Biochemist: The target is the CRISPR-associated endoribonuclease Cas2 from Gammaproteobacteria: MAQPIIIYAVCFDISDDRIRRNVGKILLGYGDRVQESVFEIAVKTPYQLHQLIGQLRPLLEESDKLRFYRLCANCREQSHVIGEGRIADWPNAIIIC

The starting minibinder is: SSRIEEVKEALKKINPNVAIVFEILLDQFPDDDDSEEETIRKVLKRLRRHYPEVREVIDLFLS

Predicted structure:
Amino acid sequence: MAQPIIIYAVCFDISDDRIRRNVGKILLGYGDRVQESVFEIAVKTPYQLHQLIGQLRPLLEESDKLRFYRLCANCREQSHVIGEGRIADWPNAIIIC
Amino acid sequence: SSRIEEVKEALKKINPNVAIVFEILLDQFPDDDDSEEETIRKVLKRLRRHYPEVREVIDLFLS
């Protein structure tokens, strides 16, 4: 039985160094930093995403911005990188035995 | 400190996720001029705003 994962690109604009560091630490638990202010993360369920958002929201000040863009498998396959780096390679599903 | 541990345990009983955020915020907010108690109070006020389920417990600590 396969359980699909849900991929997001997370983009943020946070000026305070401590807030930005802590946001990054939390996001590293779910995925990889692909650019200075951009992560690609995977969650197994919408509930897990809700919990992540709940952990991030109290850290932020009113001027801080953080966005989640959902990336389907086809969208990731059609994405391009210019410069050094690779598009993160996520499985389309996790097989649970 | 015992006060930090007391708050963590009380929050953890209601929502373990809030106890985790409490620790992160404690690390995020120390100001050179703030005492530990001032930092704890700032963090508790922020948690109170974002987590309605812990408001009653937080109000006991802020009283």

All structures and binding effects here are computed predictions, not laboratory measurements.

How would binding shift if the binder took on V21L?

Structural biologist: It would probably weaken. Val21, on the binder's second helix, rests against the target's Gln55 and Pro58. With leucine the complex can't be modelled reliably, perhaps because the longer side chain crowds that spot. The starting design remains the running best.

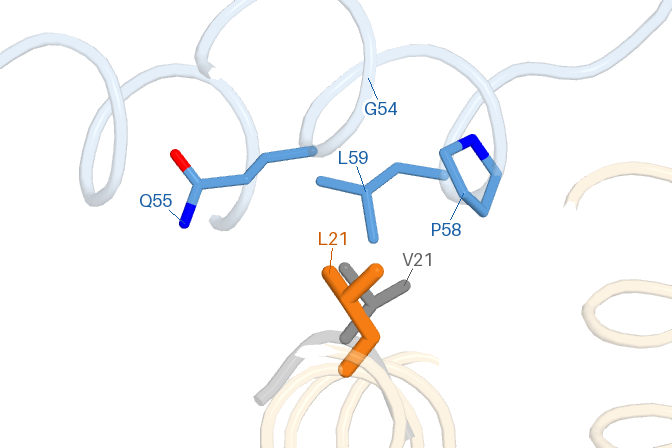
V21L beside the target's Gln55, Pro58 and Leu59, with the old side chain gray, the new one orange and target residues blue. The close-ups each come from a single predicted structure, whose polar contacts are dashed; the description keeps to bonds found in a majority of the models.

Biochemist: What happens to binding in the L25F, R46P variant?

Structural biologist: It likely goes down. Leu25 lies against the target's Pro58 and Leu59, while Arg46, on the binder's third helix, hydrogen-bonds to the backbone of the target's Pro58 and Leu60. The variant's placement is uncertain. Proline removes those bonds and can disrupt a helix, but the bulkier phenylalanine could also contribute.

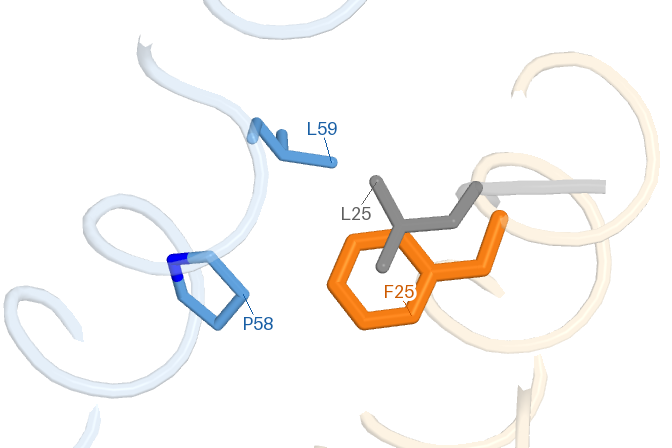
L25F beside the target's Pro58 and Leu59.

Biochemist: Good or bad for binding: V21T with H50I?

Structural biologist: Bad, by prediction, and no dependable complex emerges. Threonine puts a hydroxyl into Val21's largely nonpolar contact, and isoleucine replaces the His50 ring lying against the target's Arg57 and Pro58. Either could be responsible.

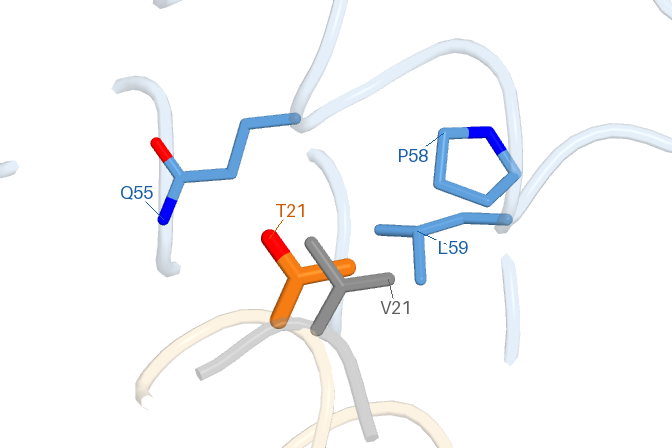
V21T beside the target's Gln55, Pro58 and Leu59.

Biochemist: Should D27E and F29M go into the affinity-maturation round?

Structural biologist: Yes; they seem to boost predicted binding, and this becomes the running best. Glu27 keeps aspartate's salt bridge to the target's Arg21 and adds a hydrogen bond to its Asn22. Met29, like phenylalanine, only grazes the target's Arg18. The binder's Gln28 now leans on Arg18, though its Leu25 loses touch with Pro58 and its Arg46 with Leu60. The new bond may help, but neither substitution is tested alone.

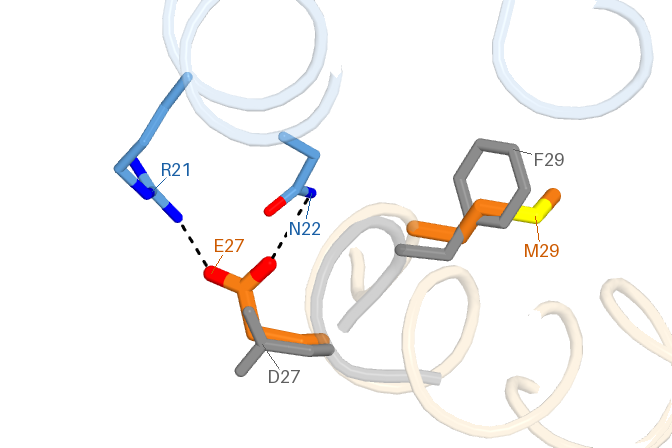
D27E and F29M, with the target's Arg21 and Asn22.

Biochemist: Is binding gained or reduced with Q28M and M29R?

Structural biologist: Greatly reduced, the prediction says, with no trustworthy binding position. Gln28 touches the target's Arg18 and Ile19, and its side chain hydrogen-bonds to Asn22 and the Leu59 backbone. Methionine can't replace those bonds, and arginine at 29 may repel the target's Arg18.

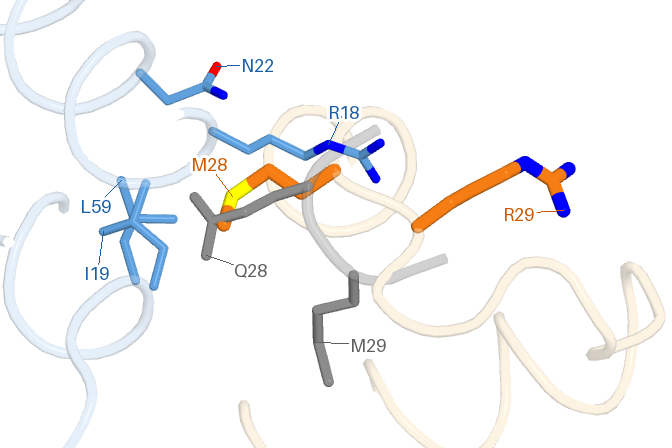
Q28M and M29R, with the target's Arg18, Ile19, Asn22 and Leu59.

Biochemist: How would binding shift with I20M and Y51K?

Structural biologist: It would likely weaken sharply. Ile20 only brushes the target's Gln55, but Tyr51, in a binder loop, hydrogen-bonds to the target's Gly54 backbone and covers its Pro58. The variant can't be placed with confidence. Losing the aromatic ring is a plausible cause, though I20M can't be excluded.

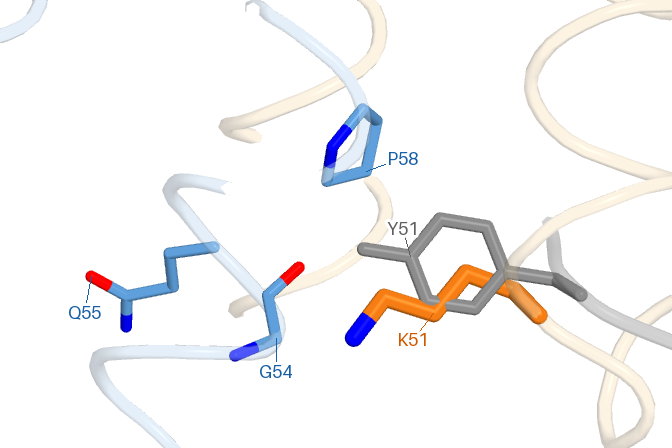
Y51K beside the target's Gly54, Gln55 and Pro58.

Biochemist: What happens in the E27D, Q28R variant?

Structural biologist: Binding likely drops a long way, and the modelled complex becomes unreliable. Aspartate already pairs with the target's Arg21 in the starting design, so I suspect Arg28 more. It brings a long, positive side chain close to the target's Arg18 and Arg21.

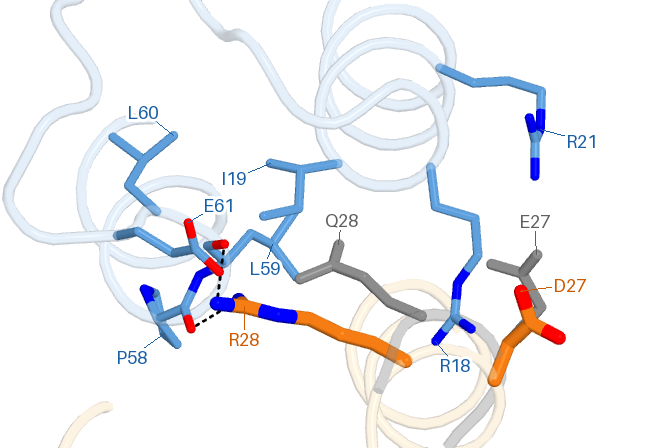
Q28R and E27D, with the target's Arg18, Ile19, Arg21 and Pro58 through Glu61.

Biochemist: Good or bad for binding: E5R, I24A and E27D?

Structural biologist: Neither; predicted binding is about the same, so the running best stands. Position 5, on the binder's first helix, makes no lasting target contact either way. Ala24 gives up isoleucine's contact with the target's Ile26, keeps Asn22 and Leu59, and adds a backbone hydrogen bond to Asn22. Asp27 retains both of glutamate's partners. A backbone bond to the target's Arg18 appears at binder position 29 as those at 28 and 30 disappear, so gains and losses may cancel.

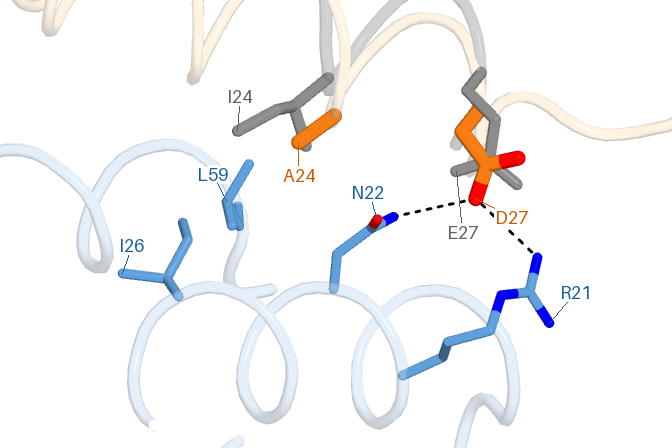
I24A and E27D, with the target's Arg21, Asn22, Ile26 and Leu59.

Biochemist: Should P30L, R46E and Y51H go into the maturation round?

Structural biologist: No; they seem to undermine predicted binding severely, leaving the binder's position unresolved. Pro30, in the loop after the second helix, makes a backbone bond to the target's Arg18. Arg46 bonds to the target's Pro58 backbone and pairs with its Glu61, which glutamate would probably repel. Histidine may also fall short of Gly54, Tyr51's partner on the target. The effects can't be separated.

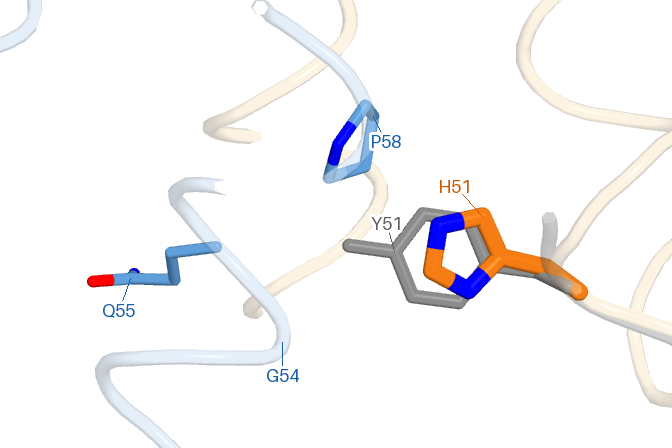
Y51H laid onto the earlier design's pose, beside the target's Gly54, Gln55 and Pro58.

Biochemist: Is binding gained or reduced with M29K?

Structural biologist: Reduced, in the prediction, which finds no convincing complex. Met29 hardly meets the target, so lost contacts explain little. Its nearby partner is the target's Arg18, however, and charge repulsion would fit both this lysine and the earlier arginine.

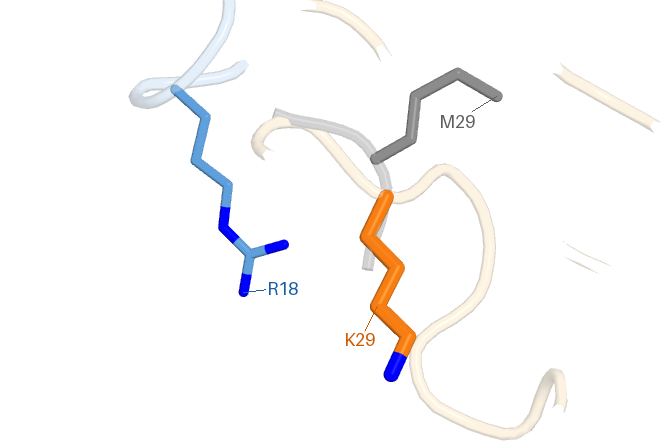
M29K beside the target's Arg18.

Biochemist: How would binding shift if the binder took on Q28I?

Structural biologist: It would likely weaken, and the arrangement becomes uncertain. Isoleucine can't make glutamine's side-chain hydrogen bonds to the target's Asn22 and Leu59 backbone. In this design, nonpolar contact apparently doesn't make up for them.

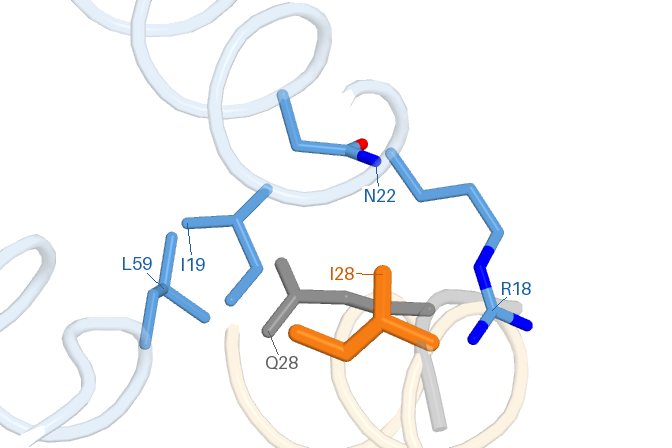
Q28I beside the target's Arg18, Ile19, Asn22 and Leu59.

Biochemist: What happens in the L25Q, Q28D, P30V variant?

Structural biologist: Binding likely falls steeply, with no reliable fit. Gln25 puts a polar group against the target's Leu59, Asp28 puts a charge near its Ile19 and Leu59, and Val30 alters the loop that meets its Arg18. Covering nonpolar surface with polar groups may be costly, but no substitution is isolated.

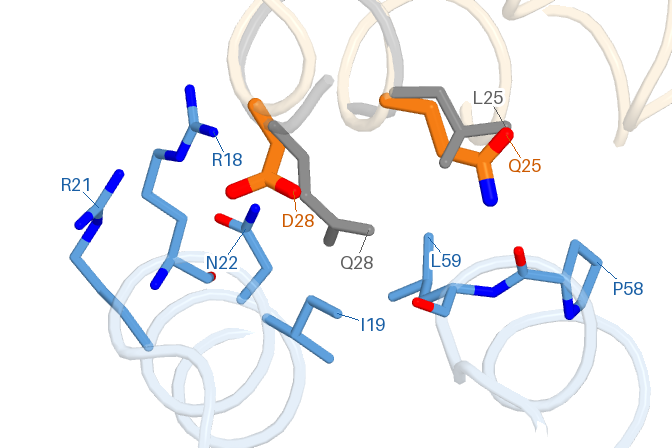
Q28D and L25Q laid onto the earlier design's pose, with the target's Arg18, Ile19, Arg21, Asn22, Pro58 and Leu59.

Biochemist: Good or bad for binding: E27A?

Structural biologist: Very bad, as modelled, and the binder no longer has a dependable position. Alanine removes both the salt bridge to the target's Arg21 and the hydrogen bond to its Asn22. As a lone substitution, it is good evidence that this acidic group anchors the interface.

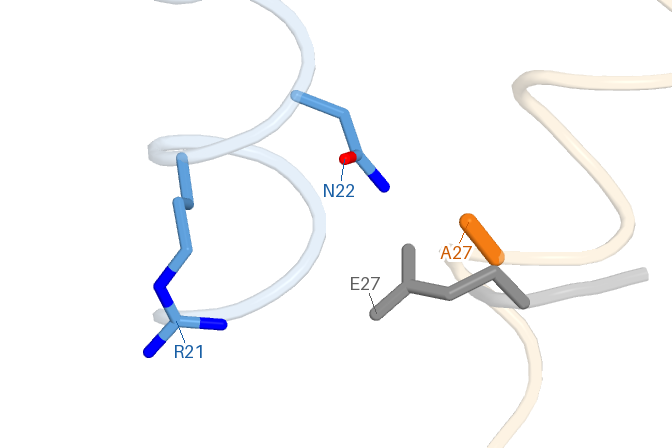
E27A beside the target's Arg21 and Asn22.

Biochemist: Should E27W, Q28D and P30D go into the maturation round?

Structural biologist: No; predicted binding suffers heavily, and the complex is ill defined. Tryptophan can't form a salt bridge with the target's Arg21, and aspartates at 28 and 30 apparently don't compensate, despite the target's Arg18 nearby. Where the negative charge sits seems to matter.

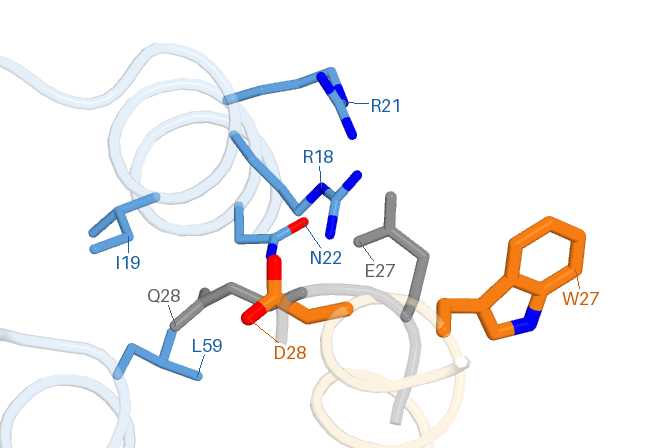
Q28D and E27W, with the target's Arg18, Ile19, Arg21, Asn22 and Leu59.

Biochemist: Is binding gained or reduced with I24A, E27D and P30A?

Structural biologist: Gained, by a large predicted margin, making this the running best. Ala24 again trades contact with the target's Ile26 for a backbone bond to its Asn22. Asp27 holds the target's Arg21 and Asn22 and adds a backbone bond to Arg18, while Ala30 keeps proline's bond to Arg18. The binder's Asn17 settles against Gln55, and its Tyr51 leaves Pro58.

The earlier trial with I24A and E27D had E5R instead of P30A and came out level. Alanine may let the loop fit better, or E5R may have masked a benefit.

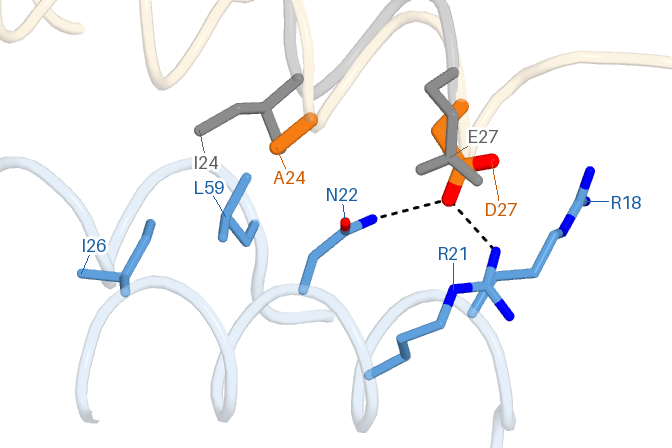
I24A and E27D, with the target's Arg18, Arg21, Asn22, Ile26 and Leu59.

Biochemist: How would binding shift if this design took on Q28I?

Structural biologist: It would probably strengthen, and this becomes the running best. Ile28 loses glutamine's two side-chain hydrogen bonds but keeps the backbone bond to the target's Arg18 and nestles among Arg18, Ile19, Asn22 and Leu59. The binder's Asp27 gains close contact with Asn22, while its Ala24 loses the bond to that residue.

The same substitution lowered predicted binding earlier. The intervening changes at 24, 27 and 30 may let a branched nonpolar side chain fit here.

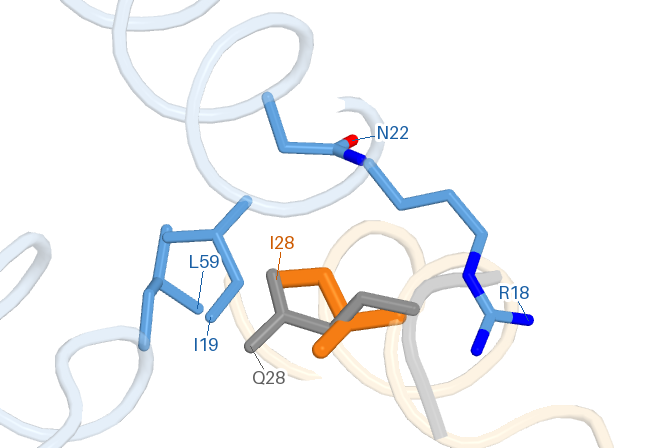
Q28I beside the target's Arg18, Ile19, Asn22 and Leu59.

Biochemist: What happens in the N17H, V21P, L25F variant?

Structural biologist: Binding likely goes far down. His17 still hydrogen-bonds to the target's Gln55 but now leans on its Gln51. Pro21 keeps contact with Gln55 and loses Pro58, which Phe25 picks up alongside Leu59. The binder's Ile20 and Tyr51 also gain contacts, so the contacts alone don't explain the drop. Proline may strain the second helix.

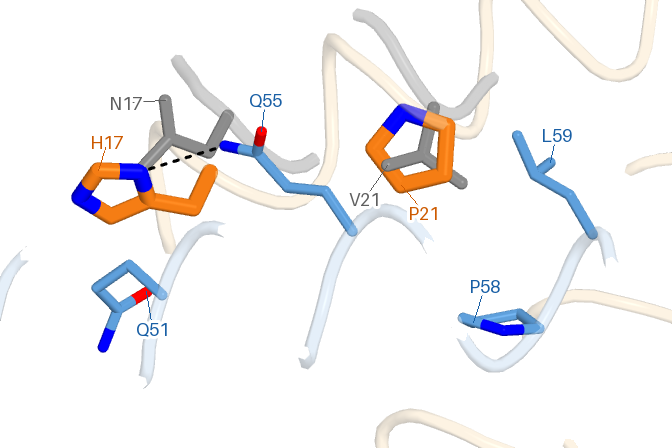
N17H and V21P, with the target's Gln51, Gln55, Pro58 and Leu59.

Biochemist: Good or bad for binding: A24I, I28Q and T39I?

Structural biologist: Predicted to be very bad. Ile24 touches the target's Asn22 and Leu59, as alanine does, and Gln28 regains its hydrogen bonds but loses nonpolar contact. Position 39, on the third helix, stays clear of the target. The binder's Asn17 lets go of Gln55 and its Ile20 of Ile26, though its Arg46 and Tyr51 gain contacts. Reversing the favorable Q28I probably contributes, and the bulkier residue at 24 may displace the helix.

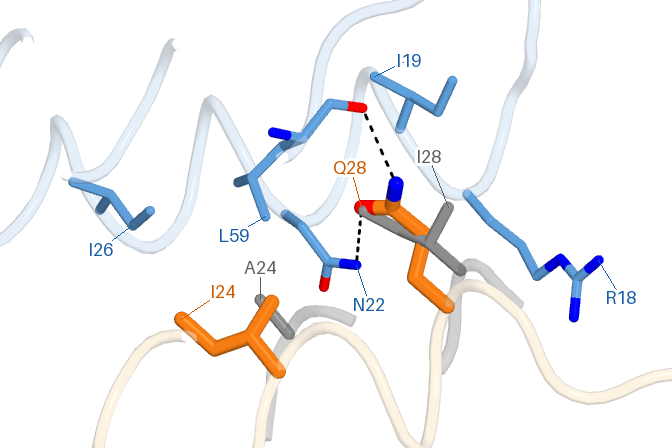
I28Q and A24I, with the target's Arg18, Ile19, Asn22, Ile26 and Leu59.

Biochemist: Should N17Q, D27H and R46D go into the maturation round?

Structural biologist: No; they seem to undermine predicted binding badly, and no credible complex results. Histidine removes the acid facing the target's Arg21, echoing E27A. Asp46 can't donate arginine's hydrogen bond to the target's Pro58 backbone, and the longer Gln17 may disturb the contact with its Gln55. Any of them could contribute.

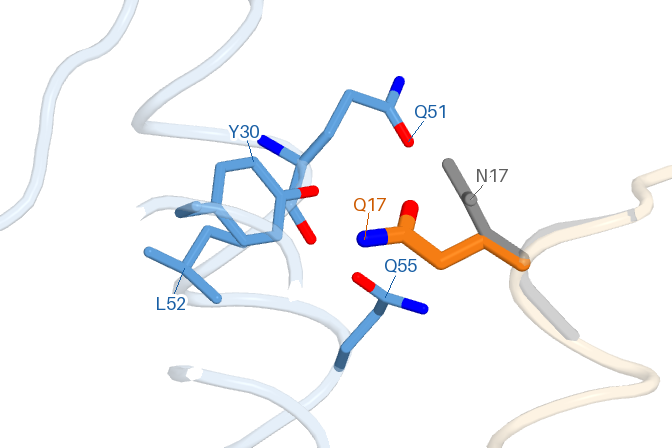
N17Q laid onto the earlier design's pose, beside the target's Tyr30, Gln51, Leu52 and Gln55.

Biochemist: Which design is best overall?

Structural biologist: The one carrying I24A, Q28I, F29M and P30A, with position 27 back at aspartate. It has a confidently modelled interface and far better predicted binding than the start: SSRIEEVKEALKKINPNVAIVFEALLDIMADDDDSEEETIRKVLKRLRRHYPEVREVIDLFLS

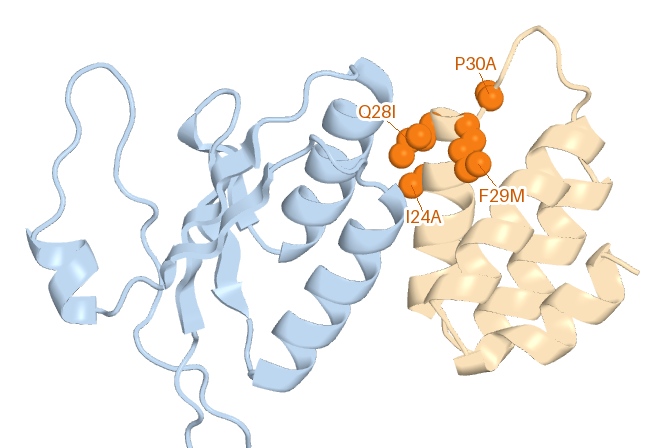
The final complex, with the target pale blue, the binder pale orange and side chains that differ from the start as orange spheres.

Biochemist: What does this target want from a binder?

Structural biologist: The predictions favor an interface carried mainly by the binder's second helix, with an acid at 27 facing the target's Arg21 and Asn22. They favor alanine at 24 and 30 as a combination and, in that setting, isoleucine at 28 against the target's Ile19 and Leu59. The backbone at binder positions 27, 28 and 30 holds the target's Arg18.

Along the helix, the favored design keeps Asn17 bonded to the target's Gln55, Ile20 against Ile26, a compact Val21 against Gln55 and Pro58, and Leu25 against Leu59. Its Arg46, His50 and Tyr51 meet the target from Gly54 to Pro58, though those three are only ever changed alongside other substitutions.

The predictions disfavor losing the acid at 27, leucine at 21 and positive charge at 29. Less certainly, they argue against charged residues at 28, acids at 46 and proline within the contacting helices.